# A minibinder for a winged helix-turn-helix regulator

The target is a winged helix-turn-helix transcriptional regulator from Lentzea tibetensis.

Target sequence: MDVIGGKWRTVILAHLKEGTHTYGELRRKMPGISEKMFVQRLNELREAGLVGRTEVPPHVEYALTGEGRSLAPVLQALYDWGLTRMPT

Starting binder sequence: MSEEVEMLLRLVDNFAIGKEVDEEIVEEFGELMRRLVEKGELDEEAERPLLELYRLMKEAAER

In silico complex, binder last:
Amino acid sequence: MDVIGGKWRTVILAHLKEGTHTYGELRRKMPGISEKMFVQRLNELREAGLVGRTEVPPHVEYALTGEGRSLAPVLQALYDWGLTRMPT
Amino acid sequence: MSEEVEMLLRLVDNFAIGKEVDEEIVEEFGELMRRLVEKGELDEEAERPLLELYRLMKEAAER
């Protein structure tokens, strides 16, 4: 059941749609996810080319790529729809 | 609830993490959408995003 993981990915994308975030800023907005799962979801998005990581000393910042901006609303709509169709 | 919704979302998830898409996957996605339409389970809110993703998957498979 990968739908829960997909929902976490769409939450990350939704936050980054609002602007760039440091790791800590993004993590604090998602207290319901474990640290391990958060890192895994974030890395998946980076590997898929939807999220970029930039060194902005003394921090690292995360932002949507062009592809991420295009795909985020589509994925968000589909996962939101799918969750309403699945048993609790 | 619907096996078709679960299978569709699995394909969406695989696409979102960058897994390769071939013609078989595109055909499966289209078939699942068609089955949902026949069952009356494809909402207006889902139709447009599903068609958009279907189009993107077809483009990826052609590369």

All structures and effects on binding described here come from computation, not from experiment.

## Round 1: L9F/D13Y

Both mutations lie in the binder's first helix, where L9 rests against target G82, and D13 forms a salt bridge with target R9 and hydrogen bonds with Y79. The pair is predicted to weaken binding greatly, and the starting design remains the parent sequence. The variant has no reliable pose. Losing the aspartate's polar contacts is a plausible cause, but the two effects cannot be separated.

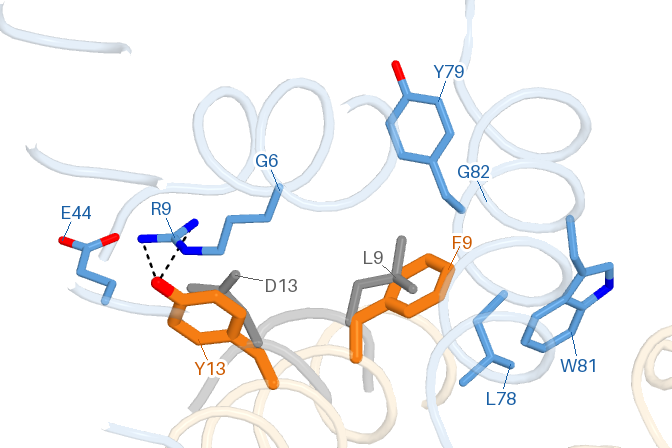
L9F/D13Y near target R9, Y79 and G82, with old side chains in gray, new ones in orange and target residues in blue. Dashes in these pictures mark polar contacts in a single prediction; the text goes by what most predictions agree on, which may be fewer bonds.

## Round 2: D13V/L56Y

Valine replaces binder D13, the partner of target R9 and Y79, while tyrosine replaces L56, which grazes target L71 from the third helix. The modelled interface deteriorates sharply, leaving the binder's placement uncertain. A valine side chain can form neither a salt bridge nor a hydrogen bond, which may explain part of the loss.

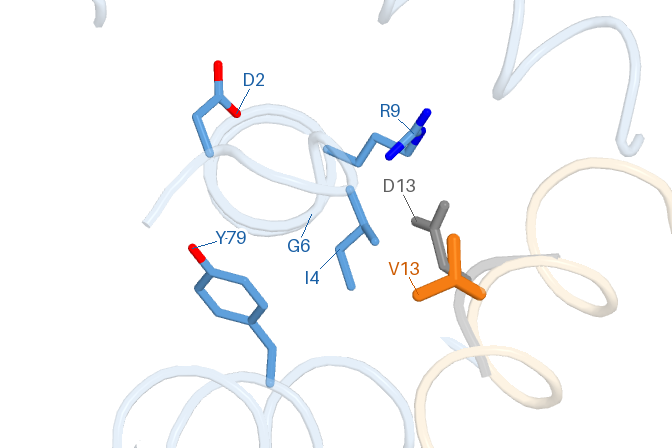
D13V near target D2, R9 and Y79.

## Round 3: A46Y

Binder A46, in the third helix, lies against target W81. Tyrosine here is predicted to be deleterious. No dependable pose shows why, but the space beside the indole ring may be too tight for so large a side chain.

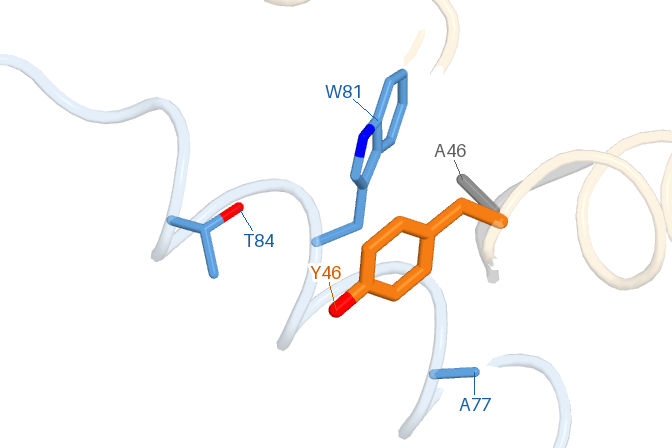
A46Y near target A77, W81 and T84.

## Round 4: L9E/L36I

Binder L9 contacts target G82, and L36, in the second helix, just reaches W81. The variant is predicted to bind far worse, and its orientation is unresolved. Burying a carboxylate in place of leucine is probably costly, although isoleucine could also disturb the binder's own packing.

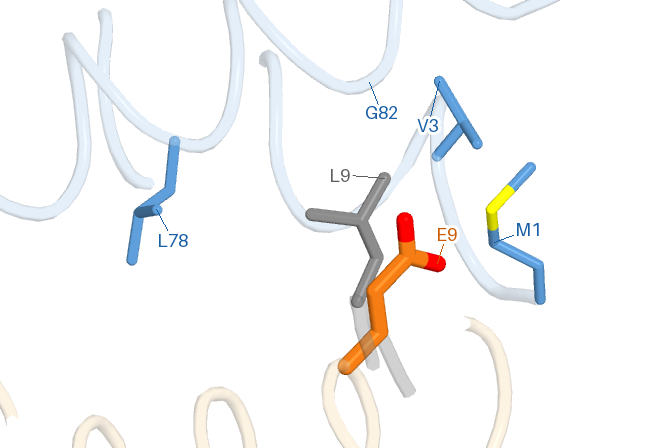
L9E near target V3, L78 and G82.

## Round 5: L42Y/D43N

These residues share the loop before the binder's third helix. L42 brushes target W81, while D43 packs against that tryptophan, hydrogen bonds to it and pairs with target R85. The mutations are predicted to weaken binding. Without a trustworthy pose, it is unclear whether added bulk or lost charge is responsible.

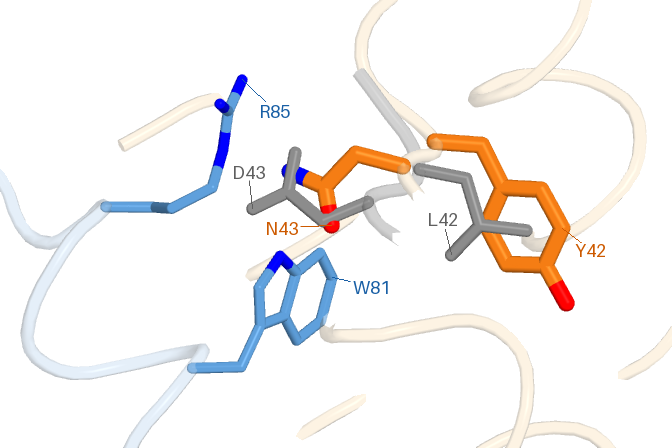
L42Y/D43N near target W81 and R85.

## Round 6: L9D/A16E

Acids replace two residues of the binder's first helix: L9, against target G82, and A16, against target L75. The change is predicted to be strongly deleterious, and no convincing complex emerges. Both carboxylates would probably have to shed water against a largely nonpolar surface.

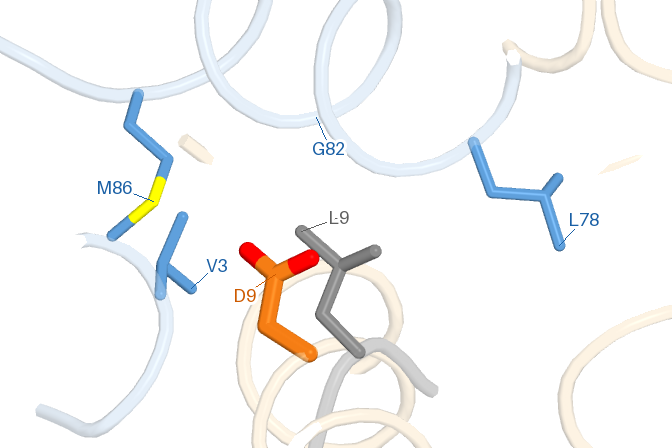
L9D, laid onto the parent's pose, near target V3, L78, G82 and M86.

## Round 7: L36W/D43T

Binder L36 makes marginal contact with target W81, and D43 engages both W81 and R85. With tryptophan and threonine in their places, the modelled interface deteriorates severely. The pose is unreliable, so crowding by the new indole is only a conjecture, and threonine may share the blame.

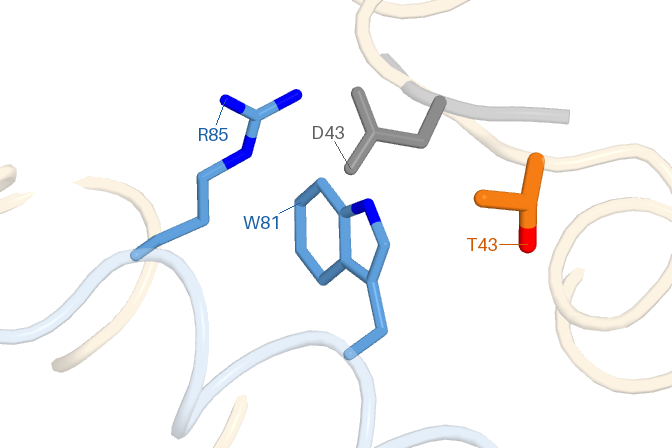
D43T near target W81 and R85.

## Round 8: D13N/D43L

The binder gives up two aspartates, D13 facing target R9 and Y79, and D43 facing W81 and R85. Much weaker binding is predicted, with no settled pose. Asparagine keeps the approximate shape of D13 without its charge, which may matter, but leucine simultaneously removes all polarity from side chain 43.

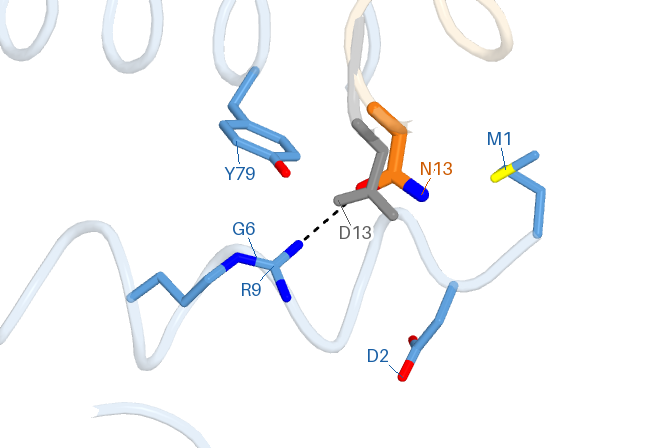
D13N near target D2, R9 and Y79.

## Round 9: D43S

Binder D43, the partner of target W81 and R85, now changes alone. The mutation is predicted to be neutral and is not retained. Serine keeps a hydrogen bond to W81 but loses the packing and the salt bridge. The charge therefore appears dispensable, so its removal alone is unlikely to explain rounds 5, 7 and 8.

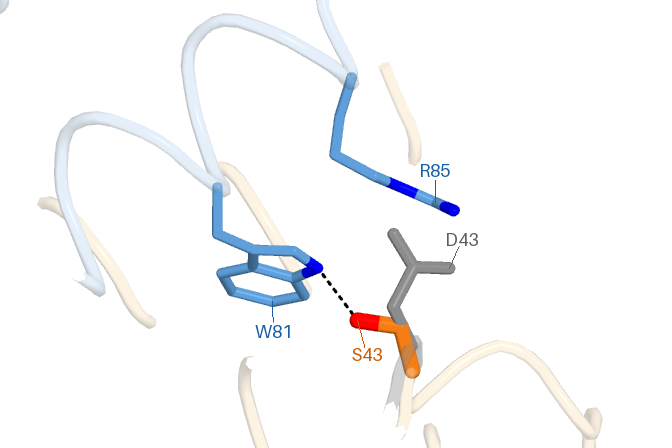
D43S near target W81 and R85.

## Round 10: D13K/P49S

Lysine reverses the charge of binder D13 beside target R9, and serine replaces P49, which contacts target A77 and L78 from the third helix. The variant is predicted to bind much worse and cannot be placed with confidence. Repulsion from R9 is a reasonable explanation, though serine also brings a hydroxyl to a nonpolar patch.

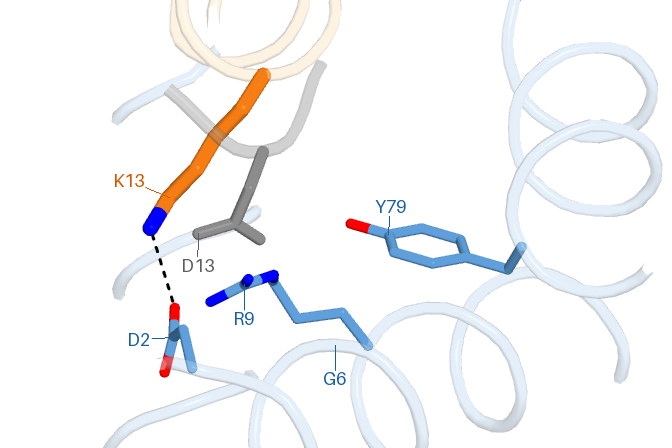
D13K near target D2, R9 and Y79.

## Round 11: E6S

E6, in the binder's first helix, leans on target M86. Serine leaves predicted binding essentially unchanged, and the parent sequence stands. S6 only skims target M1, while binder L53 gains contact with target V74. The M86 contact seems to contribute little.

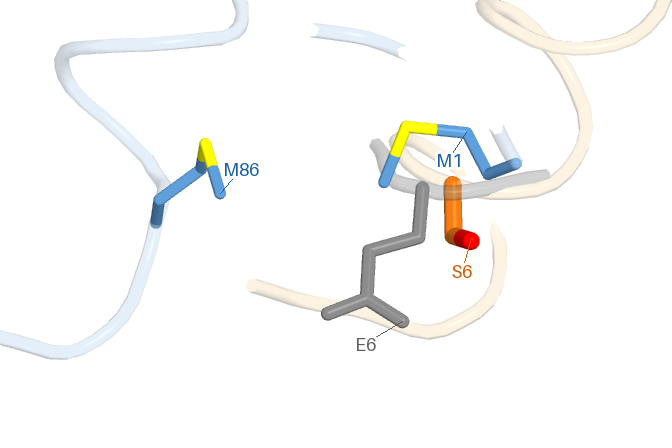
E6S near target M1 and M86.

## Round 12: L8A/D43E

Binder L8, in the first helix, lightly touches target W81, while D43 contacts W81 and R85. The modelled interface deteriorates, and the pose becomes doubtful. Preserving the charge at 43 is thus not enough: glutamate may fit poorly, or alanine may leave a cavity in the binder.

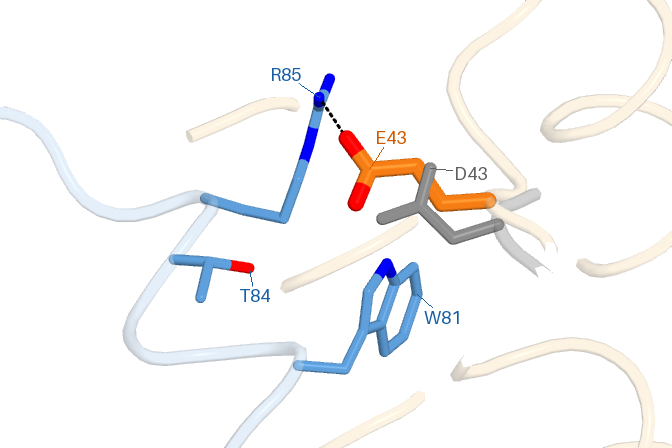
D43E near target W81, T84 and R85.

## Round 13: A16V/P49A

Binder A16 sits against target L75, and P49 against A77 and L78. The pair is predicted to strengthen binding and becomes the new parent sequence.

V16 still contacts L75, and A49 meets target V74. Binder L9 gains contact with target L78, and binder K19 packs against target A48 and hydrogen bonds to its backbone. D43 loses its contacts with W81 and R85. Valine may fill the nonpolar surface more fully, and replacing proline may let the third helix settle differently, but neither mutation is tested alone.

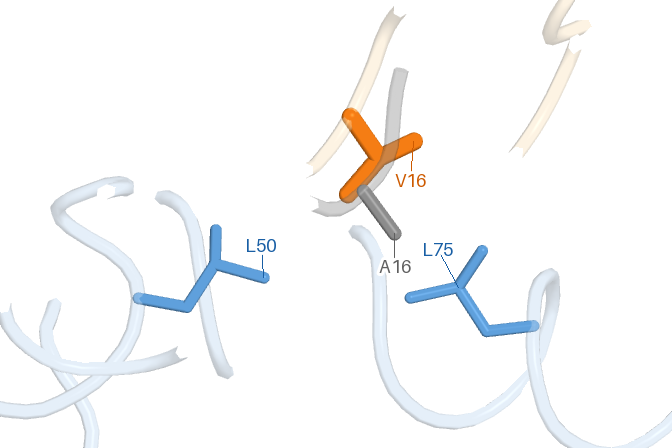
A16V near target L50 and L75.

## Round 14: V5E/E45R

V5, in the binder's first helix, packs against target W81 and R85. E45, in the third, touches target A77. The modelled interface improves greatly, and both mutations enter the parent sequence.

E5 keeps the valine's contacts and adds a salt bridge to R85, while R45 still touches A77. Binder L9 shifts from target V3 and L78 toward W81. Glutamate plausibly suits position 5 because its methylene groups pack while its tip pairs with arginine. The change at 45 may also relieve repulsion from nearby target D80, so the credit cannot be divided.

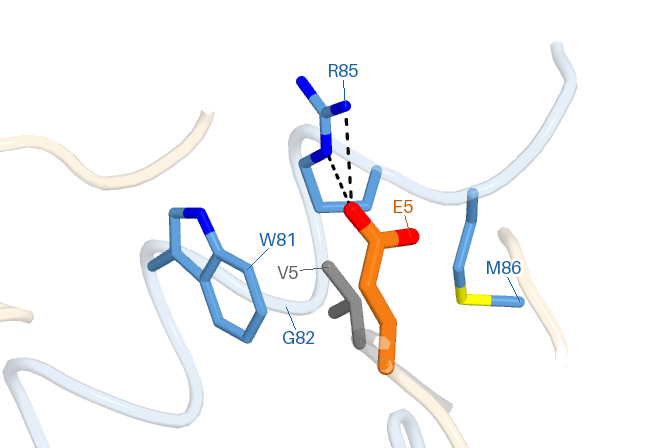
V5E near target W81, G82, R85 and M86.

## Round 15: R45H

Histidine replaces binder R45, which lies against target A77. The predicted effect is neutral, and arginine stays. H45 scarcely reaches A77, and binder L36 loses contact with target W81. The gain in round 14 apparently does not require arginine itself.

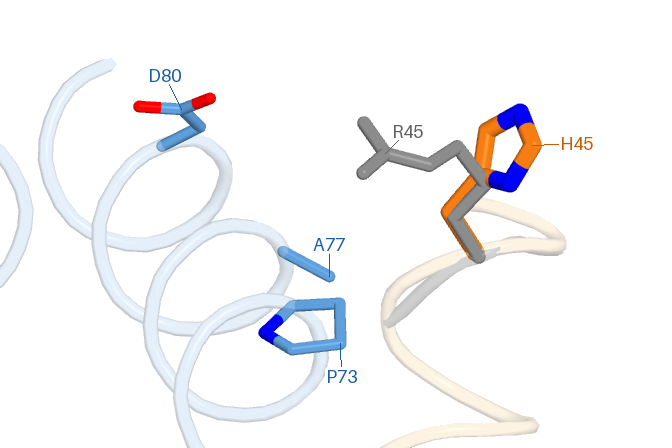
R45H near target P73, A77 and D80.

## Round 16: L9F

In the current parent sequence, binder L9 packs against target W81. With phenylalanine, the design is predicted to bind better, and the mutation is carried forward.

F9 contacts target V3, L78, Y79, W81 and G82, although binder A49 and L53 lose contact with L78, and L36 with W81. The ring probably fills a hollow left by the absence of a side chain at G82. This points to D13Y as the likelier liability in round 1, with the caveat that the parent sequence has since changed.

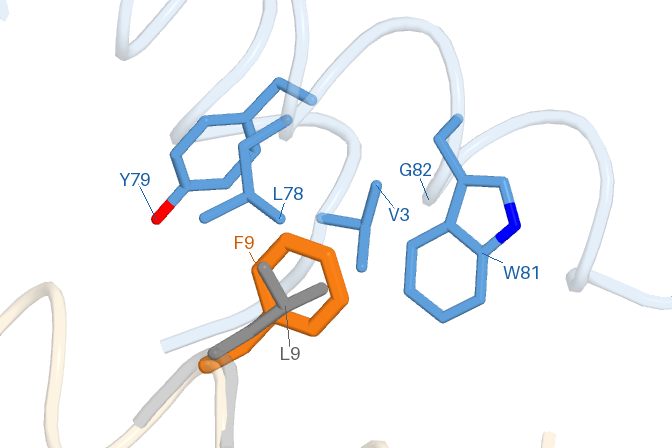
L9F near target V3, L78, Y79, W81 and G82.

## Round 17: R45K

Binder R45, still against target A77, becomes lysine. Binding is predicted to stay about the same, so the parent sequence is kept. K45 makes only glancing contact with A77, again suggesting that close packing here matters little.

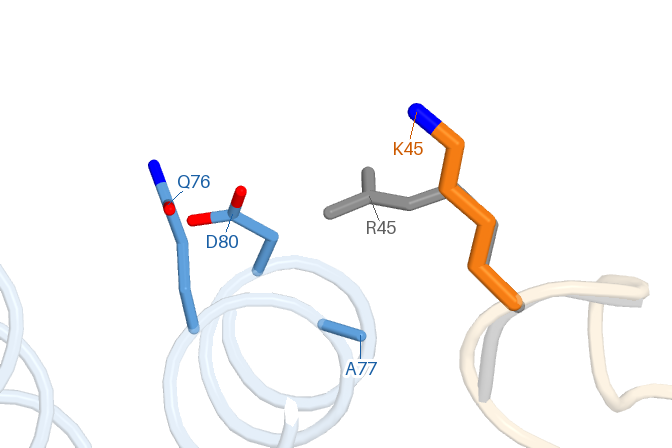
R45K near target Q76, A77 and D80.

## Round 18: L53M

L53, in the binder's third helix, contacts target V74. Methionine is predicted to be neutral and is not adopted. M53 reaches both V74 and L78, binder A49 trades V74 for L78, and R45 forms a salt bridge with target D80. The added contacts bring no clear benefit, perhaps because the packing is mostly redistributed.

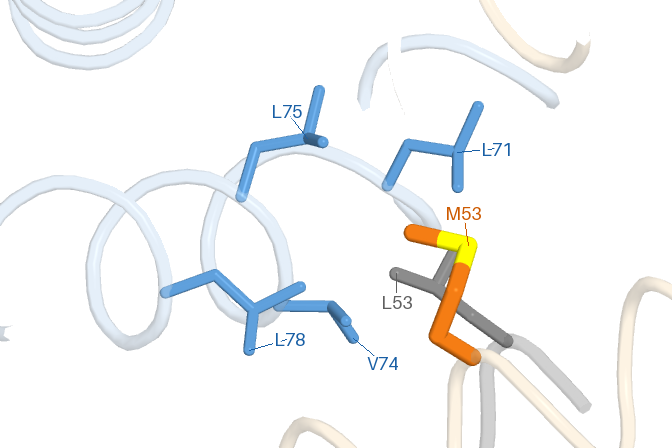
L53M near target L71, V74, L75 and L78.

## Round 19: L42P/R45E

Binder L42 now packs against target W81, and R45 against A77. Together, proline and glutamate are predicted to weaken binding, and both are discarded.

P42 keeps the W81 contact, but E45 hardly touches A77. Binder V12 gains contact with target Y79, whereas E5 loses its packing with W81, I17 its packing with R9, and K19 its hydrogen bond to A48. An acid near target D80 may be unfavorable, consistent with round 14, but proline could equally distort the loop.

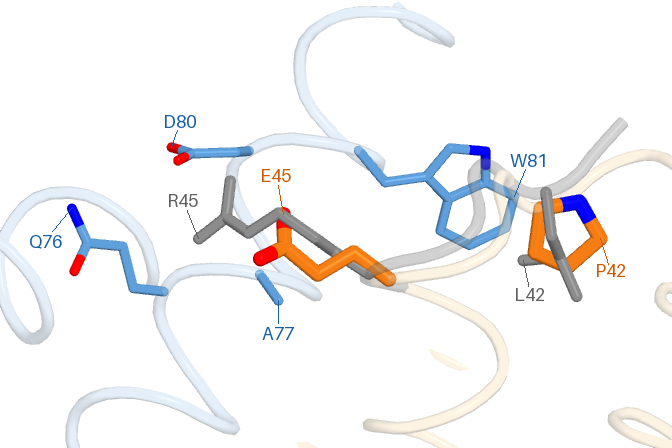
L42P/R45E near target A77, D80 and W81.

## The resulting design

The best design is that of round 16, V5E/L9F/A16V/E45R/P49A. It has a confidently modelled interface and is predicted to bind far better than the starting design.

Final binder sequence: MSEEEEMLFRLVDNFVIGKEVDEEIVEEFGELMRRLVEKGELDERAERALLELYRLMKEAAER

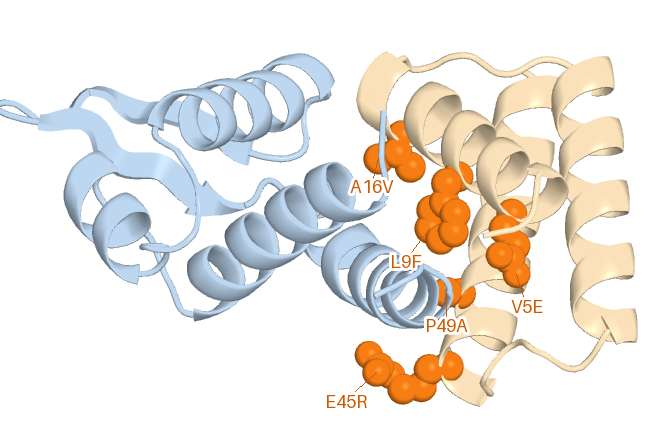
The final complex, with the target in pale blue, the binder in pale orange and the mutated side chains as orange spheres.

## What the target asks of a binder

The predictions favor a nonpolar center laid along the target helix that carries V74, L75, L78 and W81. Binder F9 supplies an aromatic ring over target G82, the only predicted gain traced to a single mutation. V12 and L50 cover target L78, L42 and A46 flank W81, and V16 and A49, introduced together, meet L75 and V74. Position 53 accepts leucine or methionine.

Around this center, the models favor acids facing the target's arginines: binder D13 at R9 and Y79, and E5, alongside E41, at R85. Binder K19 reaches target A48 and E67. Position 45 accepts arginine, lysine or histidine, and serine is tolerated at 6 and 43 in the starting design.

The predictions argue against a bulky side chain such as tyrosine at binder position 46. They also discourage replacing D13 or placing acids at 9, 16 or 45, though that evidence comes entirely from paired mutations.